Biochemist: The target is an SGNH/GDSL hydrolase family protein from Pedobacter.

Target sequence: MKVLLSVVLFSFLTSACSKQPNMSEIDQPNPRTIPTSGQSRTYLALGDSYTIGESVKQSESFPFQLQSLLKNNGINVATPKIIATTGWTTSDLQSAIVQAKLTQKFDFVTLLIGVNNQYRGNSIETYKKEFAELLQTAVLFANGDKTKVFVVSIPDWGVTPFGKNAGKSPQVIASEIDSFNAVNEQITISAGISYTNITPASRKASSDLSLVANDGLHPSAKMYSEWADALSPKVSAVLK

Starting minibinder: RDRDRERDRRELRSFFRRNPRALRELQEFIERHKDRRDEEAEARVVAALVKSPRLRRVLLEEFREGDYEEIDDKFFSI

This is the structural model for those sequences.
Amino acid sequence: MKVLLSVVLFSFLTSACSKQPNMSEIDQPNPRTIPTSGQSRTYLALGDSYTIGESVKQSESFPFQLQSLLKNNGINVATPKIIATTGWTTSDLQSAIVQAKLTQKFDFVTLLIGVNNQYRGNSIETYKKEFAELLQTAVLFANGDKTKVFVVSIPDWGVTPFGKNAGKSPQVIASEIDSFNAVNEQITISAGISYTNITPASRKASSDLSLVANDGLHPSAKMYSEWADALSPKVSAVLK
Amino acid sequence: RDRDRERDRRELRSFFRRNPRALRELQEFIERHKDRRDEEAEARVVAALVKSPRLRRVLLEEFREGDYEEIDDKFFSI
């Protein structure tokens, strides 16, 4: 099964990213939510299911919860621009960014990617290279300002009901997630970029099912609120 | 309608996420048949793994419309 999954995941990459995230729902700022005085800030969120919010409402995903937290703290943030789809690897995300043909720069950028590289058994050496490329792309979208880029660690899906029954032990999944996160952390820290480690929080789902969405795999709104809470003060500190 | 189709796909994804043994069996079936598809075998595995007649039809239609790579992308990722 593992060999088939690896091959199939690479092939699915091009189909998913060549078509469309539903850009019209996400692309437009929504000026009617909470207008505040001052300049509206722009946010690009790059990732996969953990960014698009698979199995929760868009408003419950961490980018939209982060937008709300920042607004409540006096930093008006326009509707986040999302480039993320369930199942994406680093290669899928790279292709989708090219296909989006964005010319805009953003006031800050989040990057959370790699669970599907781990899930599909892709080489960690390929992940290292492609993550480094995506990190540089994120910096370019932040107008070259490294202080406006925020990397989020990969959550541990092995502790979820799905992960406990996936055929690979939760201990092996945890070890592999830690290995991929060691790679993205080293690259991020060496570049002088903010790293937010939500992986310990994600492991609380081993004993608290309110942290898991109804699909038994993806984070609930409550889990995402913890990630947004961890990001909000870091983003606030650089957006003033 | 696209809404009804998307709803059915979401429901089928939720089924497999709640039934990881059924998901593994389907993935093993796909591996065994990747070099040569067998439509009758596909119908049998769908019937064995998915109890809902409506969700069986959804999955069978995905087999008819796409290849195994497309099915994996739609249903077998994080």

Structural biologist: All the structures and binding effects here come from computation, not measurement.

Biochemist: The binder's Arg17 forms salt bridges with the target's Glu54 and Asp215 and rests against Asp215 and Leu217. Does R17K help or hurt predicted binding?

Structural biologist: It hurts, so the starting design remains the running best. The mutant cannot be placed reliably on the target, leaving no contacts to read. Lysine keeps the charge, which suggests that arginine's reach or flat guanidinium group matters.

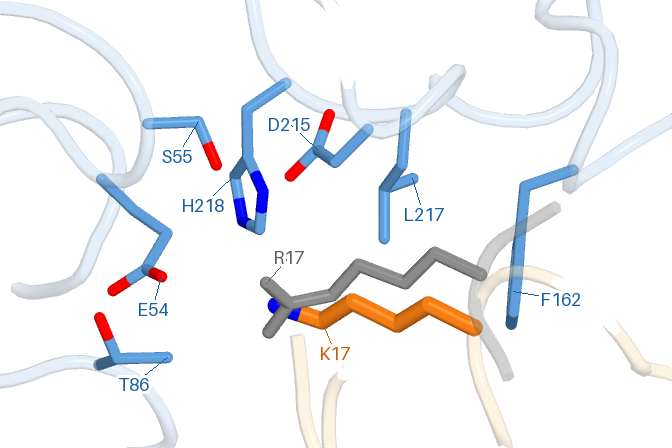
R17K near the target's Glu54, Asp215 and Leu217, with the old side chain gray, the new one orange and target residues blue. In every panel, a dashed line is a polar contact in that particular model; only those that persist from model to model count as bonds in the text.

Biochemist: The binder's last residue, Ile78, nestles against the target's Tyr50, Val115, Tyr119, Trp157 and Leu217, while its backbone hydrogen-bonds to Ser49, Gly87 and Asn116. In the model, does I78H tighten or loosen the complex?

Structural biologist: It loosens it, and Ile78 stays. No trustworthy arrangement of the complex emerges, but a polar imidazole probably suits this largely hydrophobic pocket less well than a branched hydrocarbon does.

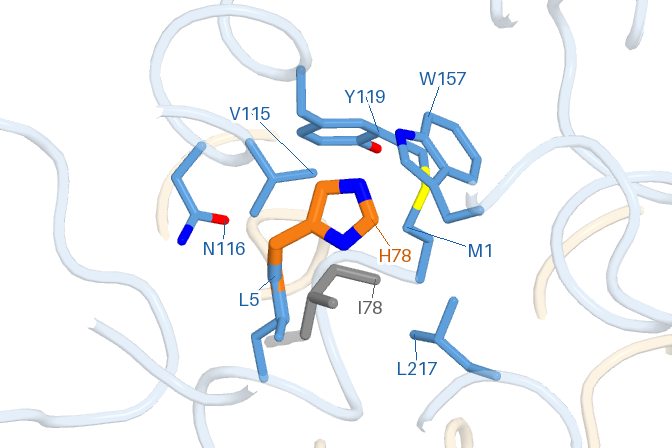
I78H, with target residues including Val115, Tyr119, Trp157 and Leu217.

Biochemist: Lys34, in a binder loop, has no stable contact with the target. Would you expect K34N to loosen the hold?

Structural biologist: No, the predicted hold is about the same, and the mutation is not kept. Asparagine finds no lasting partner either. Elsewhere, the binder's Arg18 settles against the target's Asp215, without evident benefit.

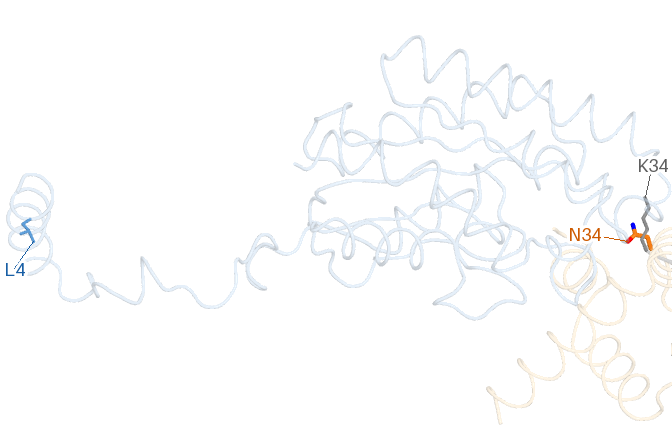
K34N, shown with the target's Leu4.

Biochemist: Glu69, in the binder's fifth helix, also lacks a consistent target partner. Does predicted binding rise after E69A?

Structural biologist: No, it stays roughly flat, so Glu69 remains. The binder shifts on the target, but alanine makes no persistent contact. The carboxylate seems dispensable in this design.

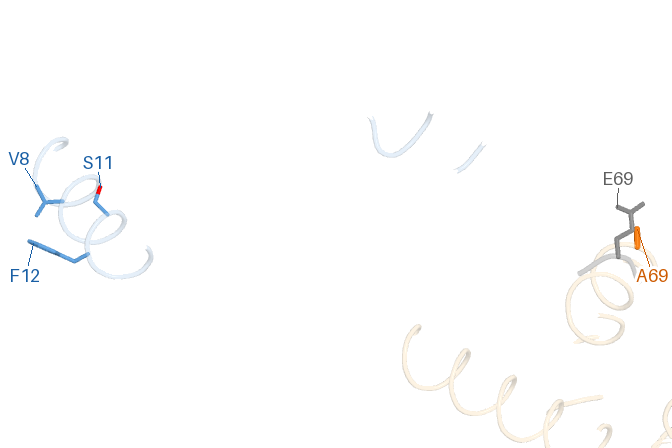
E69A, shown with the target's Val8, Ser11 and Phe12.

Biochemist: Next door, the binder's Tyr68 makes no lasting target contact. Does Y68W help or hurt?

Structural biologist: Neither, by the prediction, and tyrosine stays. Tryptophan is similarly unengaged, so its larger ring presumably adds nothing to the interface.

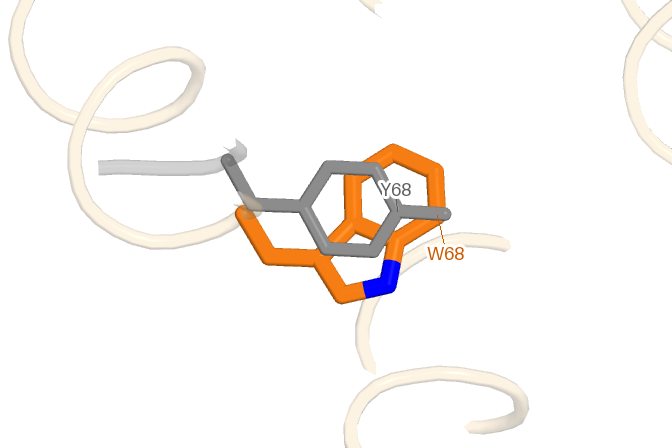
Y68W, with no target residue near enough to draw.

Biochemist: Back to the binder's Arg17, paired with the target's Glu54 and Asp215 and touching Leu217. Does R17Y tighten or loosen the modelled complex?

Structural biologist: It tightens it greatly, and this mutant becomes the running best. Tyrosine gives up the salt bridges and lies against the target's Phe162, Asp215, Leu217 and His218. The binder also repositions: its Arg18 meets the target's Asp215, its Asp72 forms a salt bridge with the target's Arg120, and its Ser77 touches the target's Gly87. A broad aromatic face probably fits the rings and leucine here better than either positive side chain, though the contacts gained elsewhere may contribute.

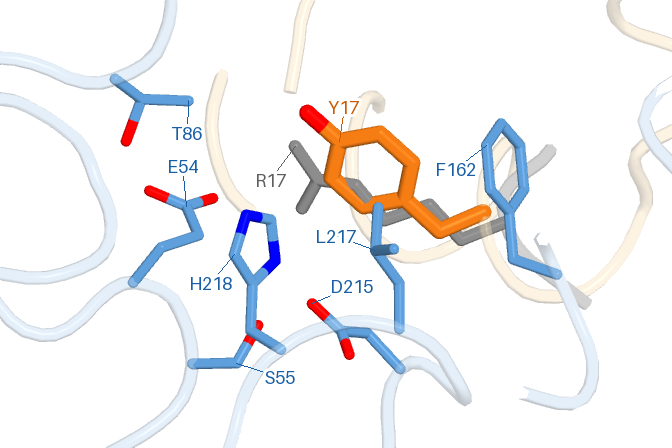
R17Y among the target's Glu54, Phe162, Asp215, Leu217 and His218.

Biochemist: In that design, the binder's Arg13, on the first helix, forms a salt bridge with the target's Glu54 and leans on Thr86. Would you expect R13K to loosen the hold?

Structural biologist: No, the computed hold hardly changes, and Arg13 stays. Lysine loses the salt bridge and only grazes the target's Thr86, suggesting that this ion pair contributes little.

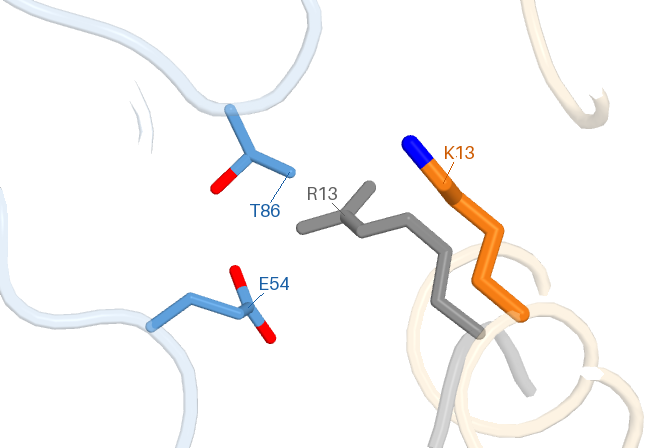
R13K beside the target's Glu54 and Thr86.

Biochemist: Asp38 sits in a binder loop without a regular target contact. Does modelled binding rise after D38S?

Structural biologist: No, it stays about level, and the mutation is set aside. Serine does not engage the target either, which probably explains why removing the charge matters so little.

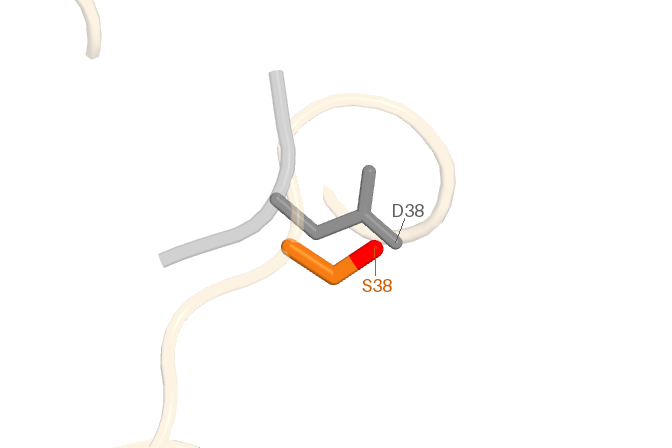
D38S, with no target residue close enough to show.

Biochemist: Phe16, on the binder's first helix, just brushes the target's Phe162. Does F16M help or hurt?

Structural biologist: It helps predicted binding, making F16M+R17Y the running best. Methionine also only brushes that ring, so the contacts do not explain the gain. Its flexibility might let the neighbouring binder residues settle better, but that is conjecture.

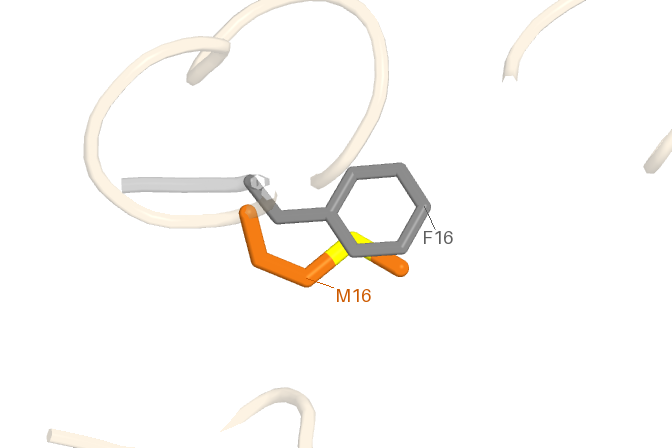
F16M, with no target residue near enough to be drawn.

Biochemist: Arg24, on the binder's second helix, hydrogen-bonds to the backbone of the target's Asn165 and Ala166 and lies against Gly167. In the model, does R24K tighten or loosen the complex?

Structural biologist: Neither appreciably, so Arg24 remains. Lysine loses those hydrogen bonds and merely skims the target's Ala166 and Gly167. Perhaps water satisfies that backbone about as well as arginine does.

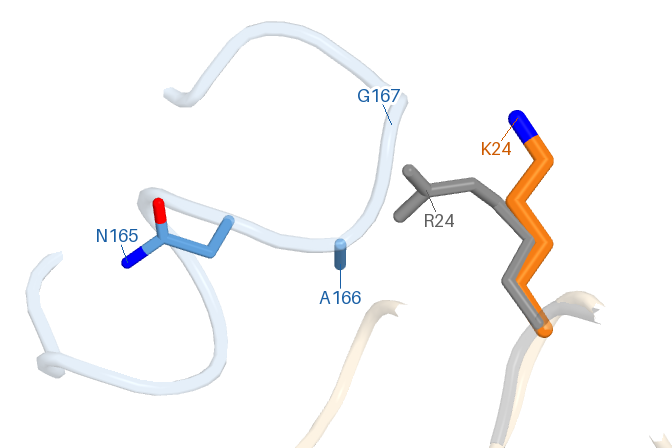
R24K beside the target's Asn165, Ala166 and Gly167.

Biochemist: The binder's Tyr17 rests against the target's Phe162, Asp215, Leu217 and His218. With the binder's Met16 in place, would you expect Y17R to loosen the hold?

Structural biologist: Yes, the predicted hold loosens sharply, and tyrosine stays. Arginine restores the salt bridges to the target's Glu54 and Asp215 and still touches Leu217 and His218, but misses Phe162. The binder's Gln27 gains a hydrogen bond to the target's Tyr119, while the binder's Ser77 leaves the target's Gly87. Aromatic packing appears to be worth more here than charge pairing, possibly because charged groups are costly to strip of water.

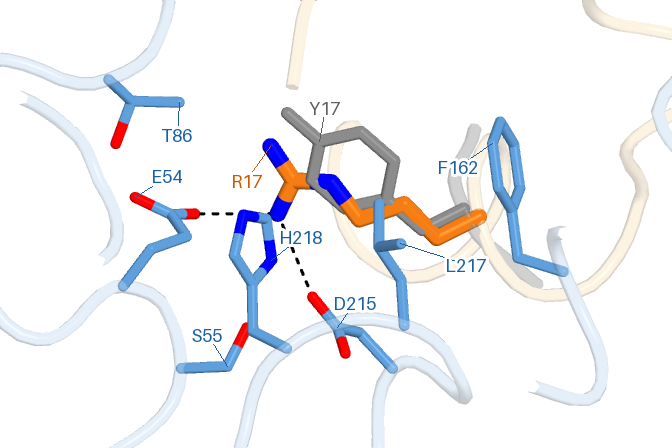
Y17R among the target's Glu54, Phe162, Asp215, Leu217 and His218.

Biochemist: Asp72, on the binder's fifth helix, holds the target's Arg120 through a salt bridge and a hydrogen bond from its own backbone. Does computed binding rise after D72W?

Structural biologist: No, it stays essentially flat, and Asp72 is retained. Tryptophan lies against the target's Arg120, and the binder's Gln27 gains a hydrogen bond to the target's Tyr119. These contacts may offset the lost ion pair.

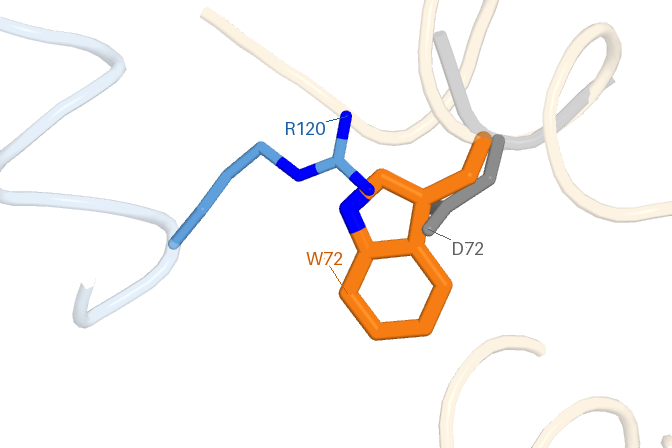
D72W next to the target's Arg120.

Biochemist: The binder's adjacent Asp73 also forms a salt bridge with the target's Arg120. Does D73K help or hurt?

Structural biologist: It helps in the prediction, and the running best becomes F16M+R17Y+D73K. Lysine switches partners, resting against the target's Asp92 and forming a salt bridge with it. The binder's Ser77 also gains a hydrogen bond to the target's Arg120. The likely advantage is that neighbouring binder acids no longer share the same arginine: positions 72 and 73 each have their own oppositely charged partner.

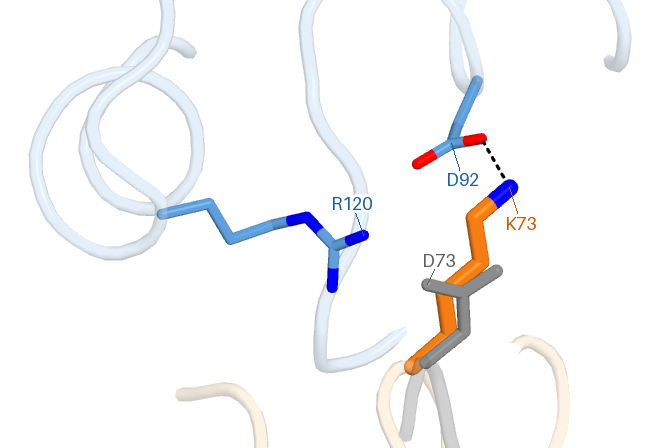
D73K with the target's Asp92 and Arg120.

Biochemist: The binder's Asp72 still pairs with the target's Arg120. Does D72R tighten or loosen the modelled complex?

Structural biologist: Neither to any real degree, so Asp72 stays. The new arginine puts like charge near the target's Arg120, which picks up a salt bridge from the binder's Glu69 and loses its hydrogen bond with the binder's Ser77. The backbone of the binder's Phe76 also loses a hydrogen bond to the target's Tyr119. The replacement salt bridge may compensate for the repulsion and these losses.

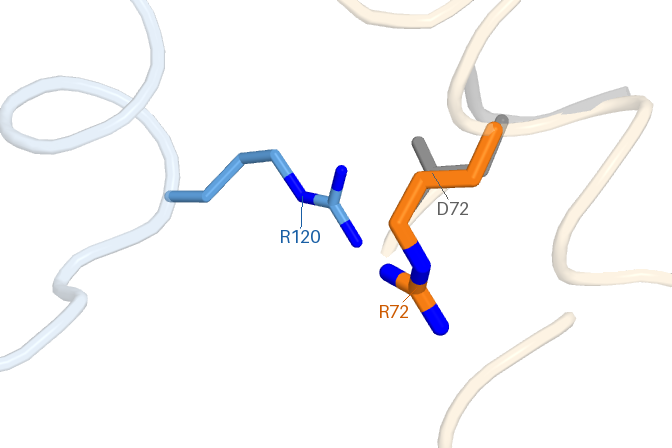
D72R next to the target's Arg120.

Biochemist: Ser14, on the binder's first helix, makes only glancing contact with the target's Asp215. Would you expect S14N to loosen the hold?

Structural biologist: No, the predicted hold is much the same, and serine remains. Asparagine hydrogen-bonds to the target's Asn214, and the binder's Tyr17 now also touches the target's Glu54. The new bond may simply replace one with water.

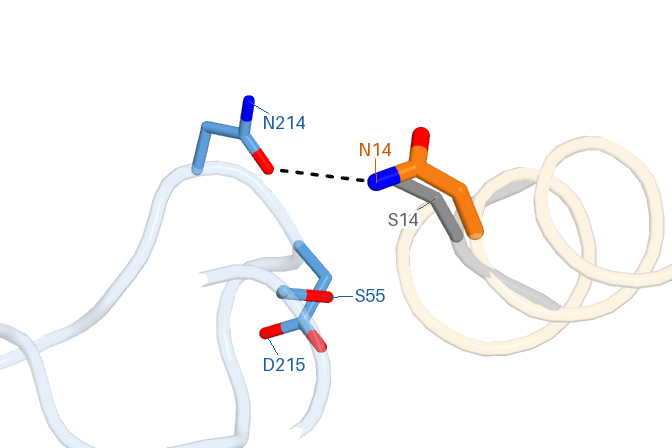
S14N near the target's Ser55, Asn214 and Asp215.

Biochemist: Which design comes out best overall?

Structural biologist: F16M+R17Y+D73K, which is predicted to bind far better than the start, with a confidently modelled interface.

Its sequence is: RDRDRERDRRELRSFMYRNPRALRELQEFIERHKDRRDEEAEARVVAALVKSPRLRRVLLEEFREGDYEEIDKKFFSI

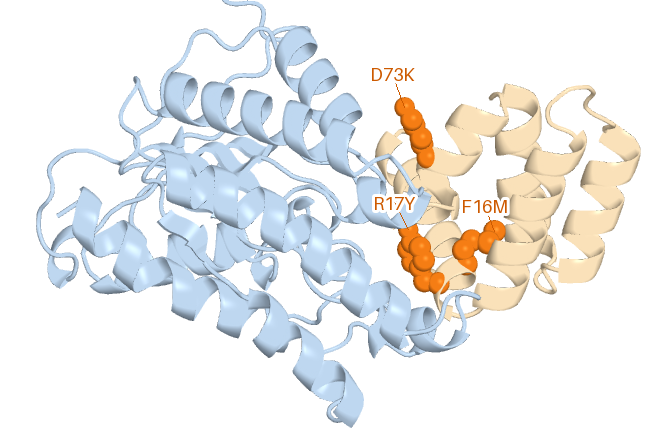
The whole final complex, with the target pale blue, the binder pale orange and the side chains of F16M+R17Y+D73K as orange spheres.

Biochemist: So what does this target want from a binder?

Structural biologist: Above all, the predictions favor tyrosine at binder position 17, with its ring against the target's Phe162, Leu217 and His218. They favor hydrophobic isoleucine at binder position 78, tucked among the target's Val115, Tyr119, Trp157, Phe162 and Leu217, with its backbone bonded to Gly87 and Asn116. They also favor a positive lysine at binder position 73, facing the target's Asp92, and methionine at 16, for unclear reasons. The binder's Pro20 and Leu23 help cover the target's Phe162, although no mutant tests them.

In the binder, the predictions argue against arginine or lysine at 17 despite the nearby target acids, and against histidine at 78. Positions 13, 14, 24 and 72 tolerate the mutations tried, as do 34, 38, 68 and 69, so gaining or losing a polar contact is not in itself a reason to expect a change in binding.